Scientist: The target is a PRD domain-containing protein from Bacillaceae: MSSLKKRLEILYENKAITHLSKEICESAIDRFIKPDQEESYAMLVTHLAMAITRHERKEAMEGPPEEMMAEIRQSFHLSEAEEKVNWIEAKMPGFPEEEKQFLLMHFVSALNNEKREGLG

The starting binder is a nanobody, numbered sequentially: QVQLQESGGGLVQPGGSLRLSCSASGSRGYPVGMGWYRQALGKQRELVANIDYGNLTIYIDSVKGRFTISRDNAKNMVYLQMNSLKPEDTAVYFCNAEFMFLGPHLYDGDYWGQGTQVTVSS

A model of the two together, with the target as the first chain:
């Protein structure tokens, strides 16, 4: 079992996240995250699990600061990050725009980290 | 670079209370999550509580109903109110924070404080 999936199981058993959140996050791990990248995606997976749980509880939040969104919009990784967020949204219709913006932030950051590590 | 400072640890009797505080300084990054971990002697560091930007809180089962995490974004502070303390809560408590930065491109950082001792004993 991946370290990220073990983390999700602990969060679920402690009732910090819902069953649906755990399932969607496990599917995202399987689709987007290679085993040797799990540490780089730990922040993203945790925040995804919380975002889904927050949405299920109908809890509103504010999006990232505009300064962050401006950087996200200019990223070379924007198109790839949007593709991943769209895949998640398809599993979770009605996902709030503010949550999608945070997910974009996390995916862009993770993709930047992949390139830095891979460019070595 | 982010520097985290914990305070509020100490010695208390079983059933007592402590409030831990953690301040983040030295960074222009955006805090996306803050939390508390603990490490008892001879054991691995474990999550205690986490609070994200949207104020969703996560607690491990052993502290639910007794501990409350909160944050003050204006002051870059996170707090852990610990009530009904038990001897098994004895540990060094570490503040953890996750930040996003606007360097040459967007990136993240994961930061830890030096820890504060909590001892629950008669």
């Amino acid at each position: 079992m991946s370290s990220l999936k073990k983390r999700l199981e602990i969060l679920y058993e402690n009732k910090a996240i819902t069953h649906l959140s755990k399932e969607i996050c496990e599917s995202a791990i399987d689709r987007f995250i290679k085993p040797d990248q799990e540490e780089s995606y730990a922040m993203l997976v945790t925040h995804l699990a919380m975002a889904i749980t927050r949405h299920e509880r109908k809890e509103a939040m504010e999006g990232p600061p505009e300064e962050m969104m401006a950087e996200i919009r200019q990223s070379f990784h924007l198109s790839e990050a949007e593709e991943k967020v769209n895949w998640i949204e398809a599993k979770m219709p009605g996902f709030p725009e503010e949550e999608k913006q945070f997910l974009l932030m996390h995916f862009v950051s993770a993709l930047n980290n992949e390139k830095r590590e891979g460019l070595g | 670079q982010v520097q985290l400072q914990e305070s509020g640890g100490g010695l208390v009797q079983p059933g007592g209370s402590l409030r831990l505080s953690c301040s983040a300084s030295g960074s222009r990054g955006y805090p996306v999550g803050m939390g508390w971990y603990r490490q008892a002697l001879g054991k691995q560091r474990e999550l205690v509580a986490n609070i994200d930007y949207g104020n969703l809180t996560i607690y491990i089962d052993s502290v639910k109903g007794r501990f409350t995490i909160s944050r003050d974004n204006a002051k870059n502070m996170v707090y852990l109110q610990m009530n009904s303390l038990k001897p098994e809560d004895t540990a060094v408590y570490f503040c953890n924070a996750e930040f996003m930065f606007l360097g040459p491109h967007l990136y993240d950082g994961d930061y830890w404080g030096q820890g504060t001792q909590v001892t629950v004993s008669s």

Where does it sit?

Colleague: On a mostly helical surface, covering the target's M50, M68, F102 and M105, with H47, R54 and E71 nearby. Everything I say about structures and binding comes from computation, not measurement.

Scientist: The first round mutates the binder's CDR1 with V32L and CDR3 with P104G, H105G and G109S. V32 touches target H47 and M105, H105 touches target N112 and R116, and the others make little contact. Binding up, down or flat?

Colleague: Up sharply, in the prediction, so this becomes the current lead. L32 packs against target M105 and H106, G105's backbone hydrogen-bonds to target E71 and N112, and binder Y53 gains a hydrogen bond to H106. Leucine's reach and glycine's flexibility may both help, but neither is isolated.

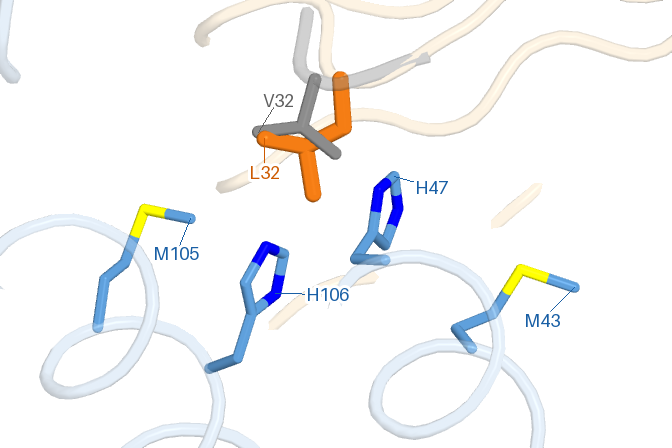
V32L near target H47, M105 and H106, with the old side chain gray, the new orange and target residues blue. Here and below, any dashes link polar atoms that lie close in one sampled model; the text counts only contacts that most of the models share.

Scientist: How do G54D, L56Y, I58L and G104R look? In CDR2, L56 and I58 share target M50; the glycines make only light contact.

Colleague: Poor; predicted binding deteriorates greatly. Y56 trades M50 for target R54 and E59, while R104 lands near target R116, probably repelling it.

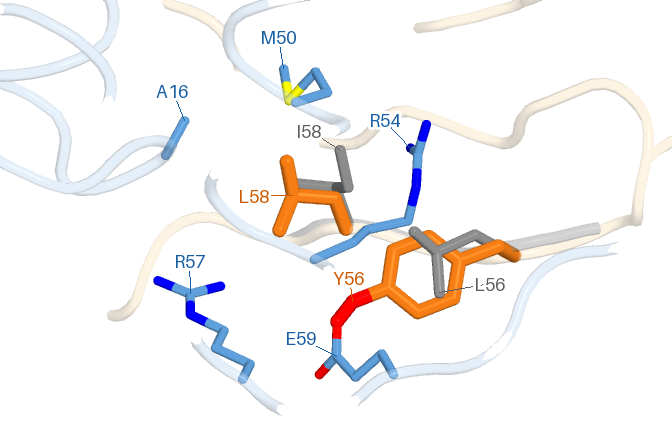
L56Y and I58L near target M50, R54 and E59, with the old binder overlaid on the new pose.

Scientist: Can I order G33S with M100T without losing binding? G33 has no steady partner; M100 contacts target M68, M105 and S109.

Colleague: No, binding is predicted to drop. S33 grazes target H47, and T100 keeps only M105, perhaps lacking methionine's reach.

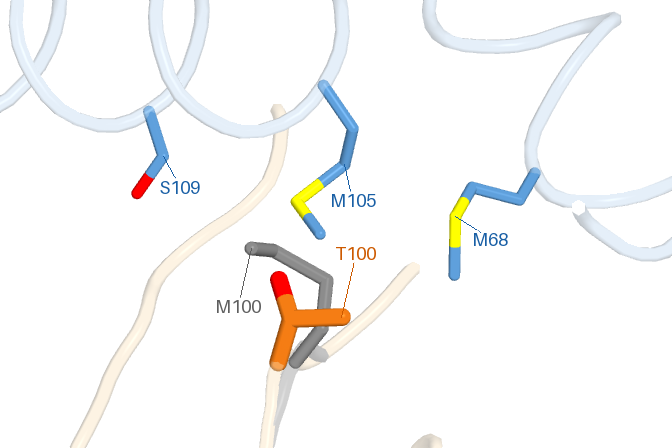
M100T near target M68, M105 and S109.

Scientist: Now M100T with F101G, where F101 has no steady contact. Up, down or flat?

Colleague: Far down, as modelled. T100 loses target S109, and binder Y53 and G105 lose hydrogen bonds. F101 might support the loop's shape.

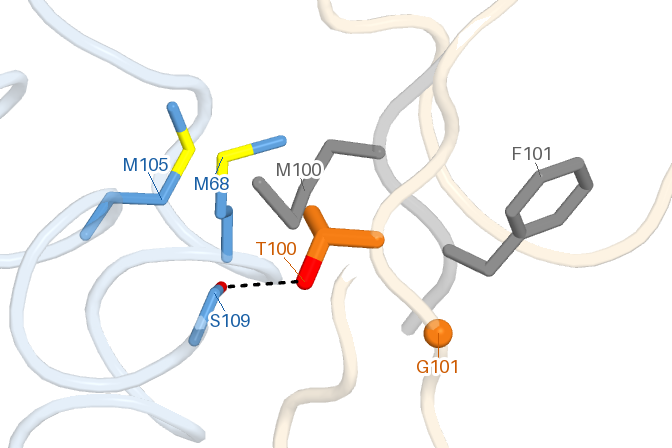
M100T and F101G with target M68, M105 and S109.

Scientist: What about Y30F, L32I, M100I and L102I? The old residues cover a largely nonpolar target patch including P65, M68, F102 and M105.

Colleague: Predicted binding is much weaker. F30 loses target F102, I32 only brushes its partners, and I100 loses target S109. Shape seems to matter beyond hydrophobicity.

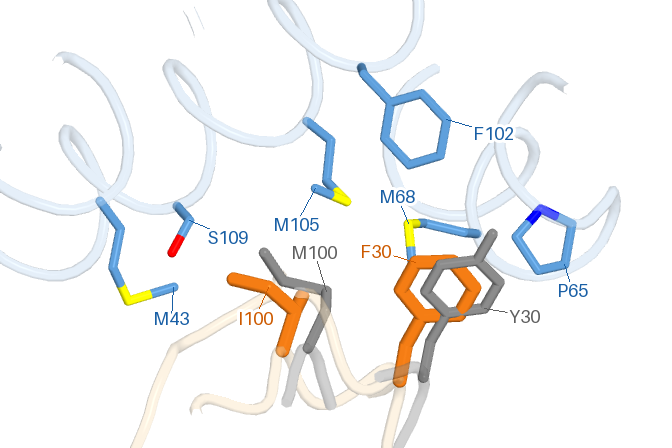
Y30F and M100I near target P65, M68, F102 and M105.

Scientist: Is it safe to order Y53K, G54F, L106M and Y107W? Y53 packs against target H47, M61 and F102 and hydrogen-bonds to H106. L106 contacts target E71, I72, V108 and N112; G54 and Y107 contribute little contact.

Colleague: No, expect a large drop. K53 keeps only F102. F54 and M106 add packing, which apparently cannot offset losing the tyrosine's ring and hydroxyl.

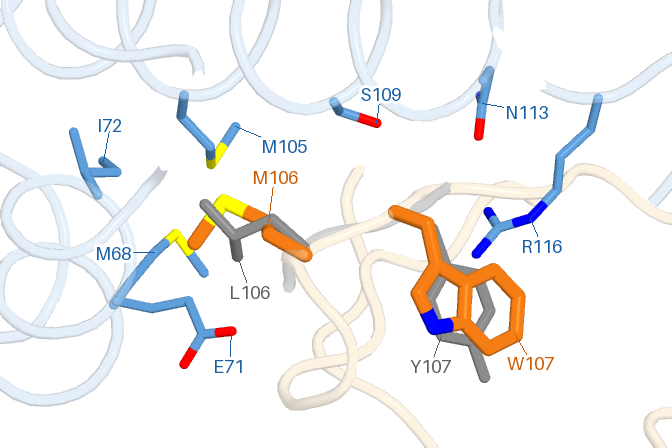
L106M and Y107W near target M68, E71, I72 and R116.

Scientist: Take L32V, Y53W, G105R and L106F. L32 and Y53 meet target H106; G105 and L106 hydrogen-bond through their backbones to target E71 and N112. Which way does binding go?

Colleague: Steeply down in the prediction, with no reliable pose. Larger side chains might crowd the site, but that is conjecture.

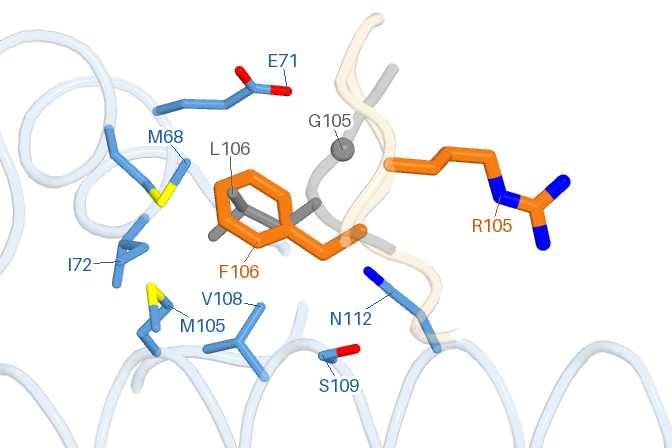
L106F and G105R near target E71, I72 and N112.

Scientist: How about L32S, Y53F, E98M and L106Y? Three are the contacts just discussed; E98 hydrogen-bonds to target H47.

Colleague: Poor again: computed binding falls heavily, and placement is uncertain. Phenylalanine and methionine cannot replace the old side chains' hydrogen bonds, which may contribute.

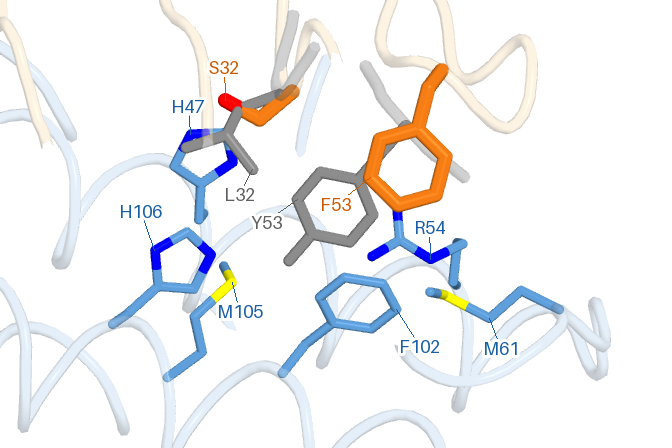
Y53F and L32S near target H47, M105 and H106, with the variant overlaid on the earlier pose.

Scientist: Can I order just Y53F and G103P? Y53 hydrogen-bonds to target H106, and G103's backbone to target E71.

Colleague: No, predicted binding falls far, without a dependable pose. Phenylalanine lacks the hydroxyl and proline lacks a backbone NH, so either could be responsible.

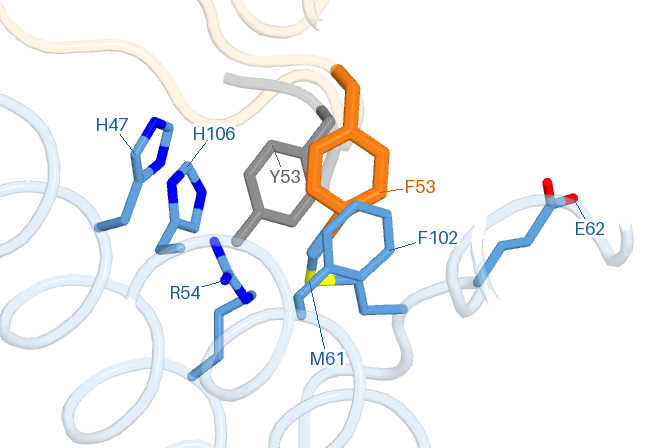
Y53F near target H47, F102 and H106.

Scientist: Next come G104N and Y107I. G104 grazes target E71, and Y107 target S109 and N113. Up, down or flat?

Colleague: Up, by prediction, and both mutations enter the current lead. The new side chains make only light contact. Binder L106 gains packing with target M105 and S109 but loses I72 and its hydrogen bond to N112. The loop may settle better, though the contacts don't clearly explain it.

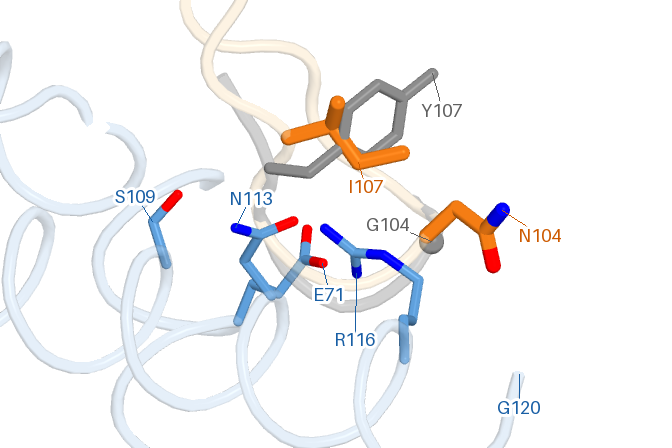
Y107I and G104N near target E71, S109 and R116.

Scientist: How do Y53I, L56F, I58S and G103R look? The CDR2 residues cover target residues including M50, M61 and F102, while G103 hydrogen-bonds to target E71.

Colleague: Much worse for predicted binding, with no trustworthy pose. Disturbing so much CDR2 packing is one plausible cause.

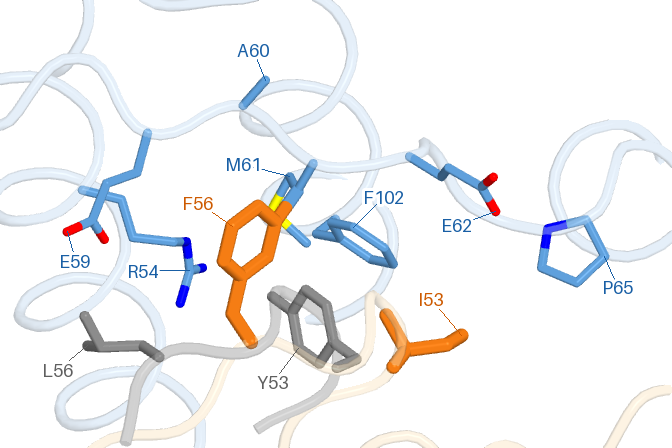
L56F and Y53I near target R54, M61 and F102.

Scientist: Would N50D, G103E, L106M and D110Y be a safe order? N50 grazes target M50, G103 and L106 hold target E71, and D110 touches target M43.

Colleague: No, modelled binding drops greatly and the pose shifts. D50 hydrogen-bonds to target H47, but binder E98 no longer does. E103 and M106 lose E71, which may repel the new glutamate.

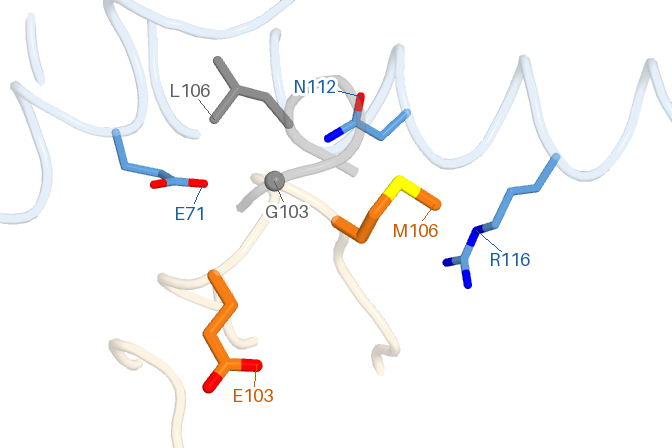
L106M and G103E near target E71, N112 and R116, with the old binder overlaid on the new pose.

Scientist: Consider D52E, G54T, L56A and L102F. D52 forms a salt bridge with target R54, which G54 grazes; L56 touches target M50, and L102 target E67 and M68. Up, down or flat?

Colleague: Far down, as computed. E52 loses the salt bridge despite keeping its charge, suggesting that length matters. A56 loses M50, and F102 on the binder loses E67.

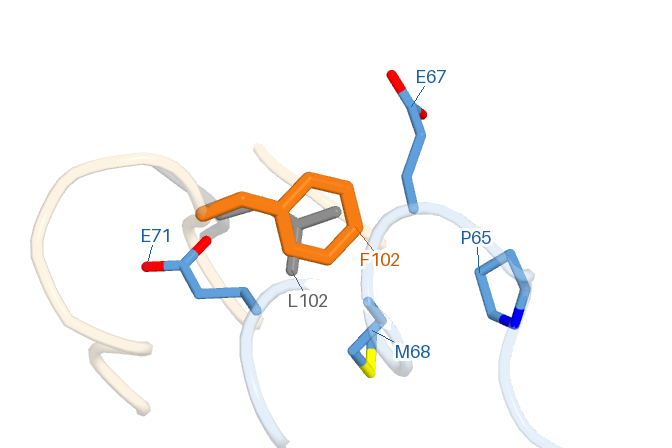
L102F near target E67, M68 and E71.

Scientist: What is the outlook for L102V, G103I, N104F and D110E? The old residues run along target E67, M68 and E71, with D110 at target M43.

Colleague: Predicted binding deteriorates badly. V102 keeps its partners, but I103 and E110 have no steady contact. Isoleucine may disallow a backbone shape that glycine permits.

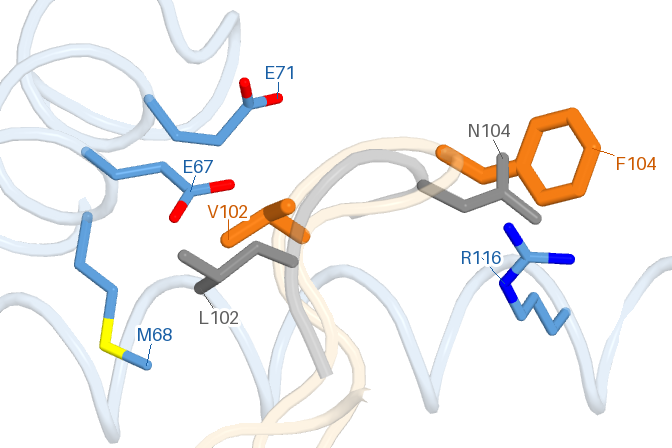
L102V and N104F near target E67, M68, E71 and R116.

Scientist: Could I safely order Y30I and Y59R? Y30 packs against target P65, M68 and F102; Y59 brushes target N14.

Colleague: No, a large loss is expected. I30 keeps only M68, R59 finds no steady partner, and binder Y53 loses packing. Tyrosine probably spans this patch better.

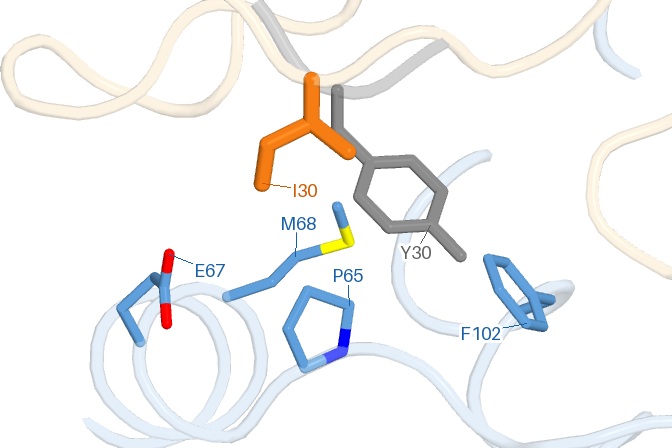
Y30I near target P65, M68 and F102.

Scientist: And G54R, Y59R, L106I and I107L? L106 contacts target E71, M105, V108 and S109; the rest touch lightly. Up, down or flat?

Colleague: Strongly down in the prediction, with no convincing pose. The new arginine at 54 might repel the target's own R54.

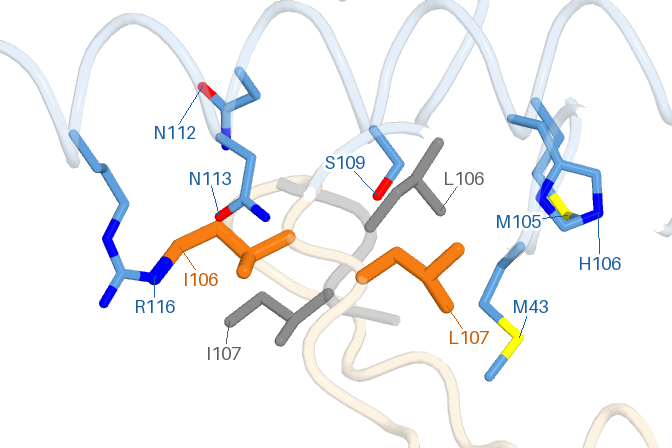
L106I and I107L near target M105, S109 and R116.

Scientist: How do Y30F, L32G, G105D and D110N look? Y30, L32 and D110 touch target M68, M105 and M43 respectively, and G105 hydrogen-bonds to target E71 and N112.

Colleague: Very poor; predicted binding falls steeply and the pose is unresolved. G32 has no side chain to pack, and D105 could repel E71.

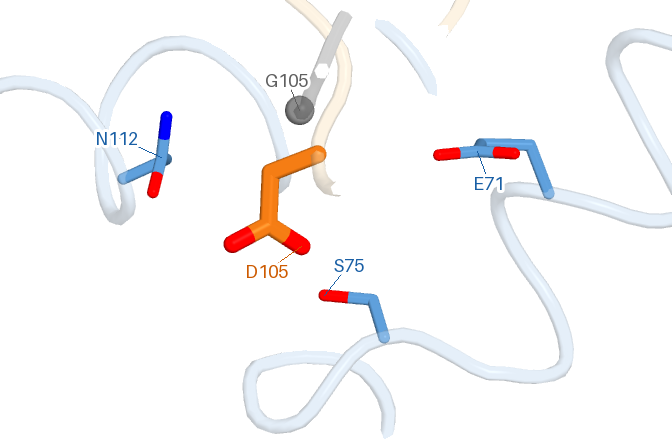
G105D near target E71, S75 and N112.

Scientist: Which design comes out best?

Colleague: The lead from round ten, carrying V32L, P104N, H105G, Y107I and G109S. Its modelled interface is confident, and predicted binding is far better than at the start: QVQLQESGGGLVQPGGSLRLSCSASGSRGYPLGMGWYRQALGKQRELVANIDYGNLTIYIDSVKGRFTISRDNAKNMVYLQMNSLKPEDTAVYFCNAEFMFLGNGLIDSDYWGQGTQVTVSS

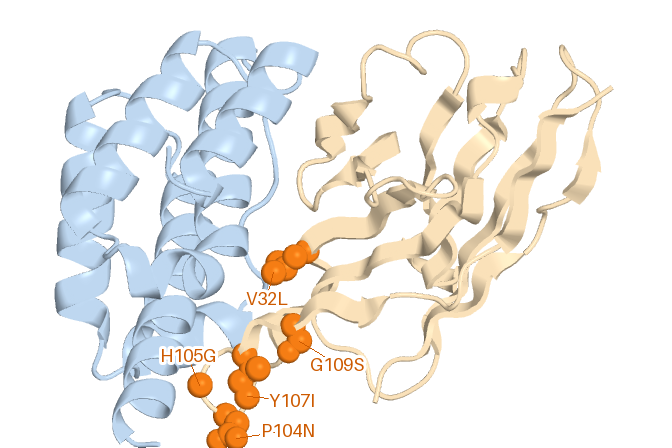
The final complex, target pale blue and binder pale orange, with changed side chains as orange spheres.

Scientist: So what does this target want?

Colleague: The predictions favor well-fitted nonpolar side chains: binder Y30, L32, M100, L102 and L106 over the target's M68 and M105 region, and L56 and I58 over its M50. They favor Y53's ring and hydroxyl at target F102 and H106, D52 against target R54, E98 against target H47, and glycines at binder 103 and 105 for backbone bonds to target E71.

They argue against shortening those packing residues, replacing those glycines, or placing like charges near target R54, E71 and R116. Since mutations always come in groups, each individual preference remains an inference.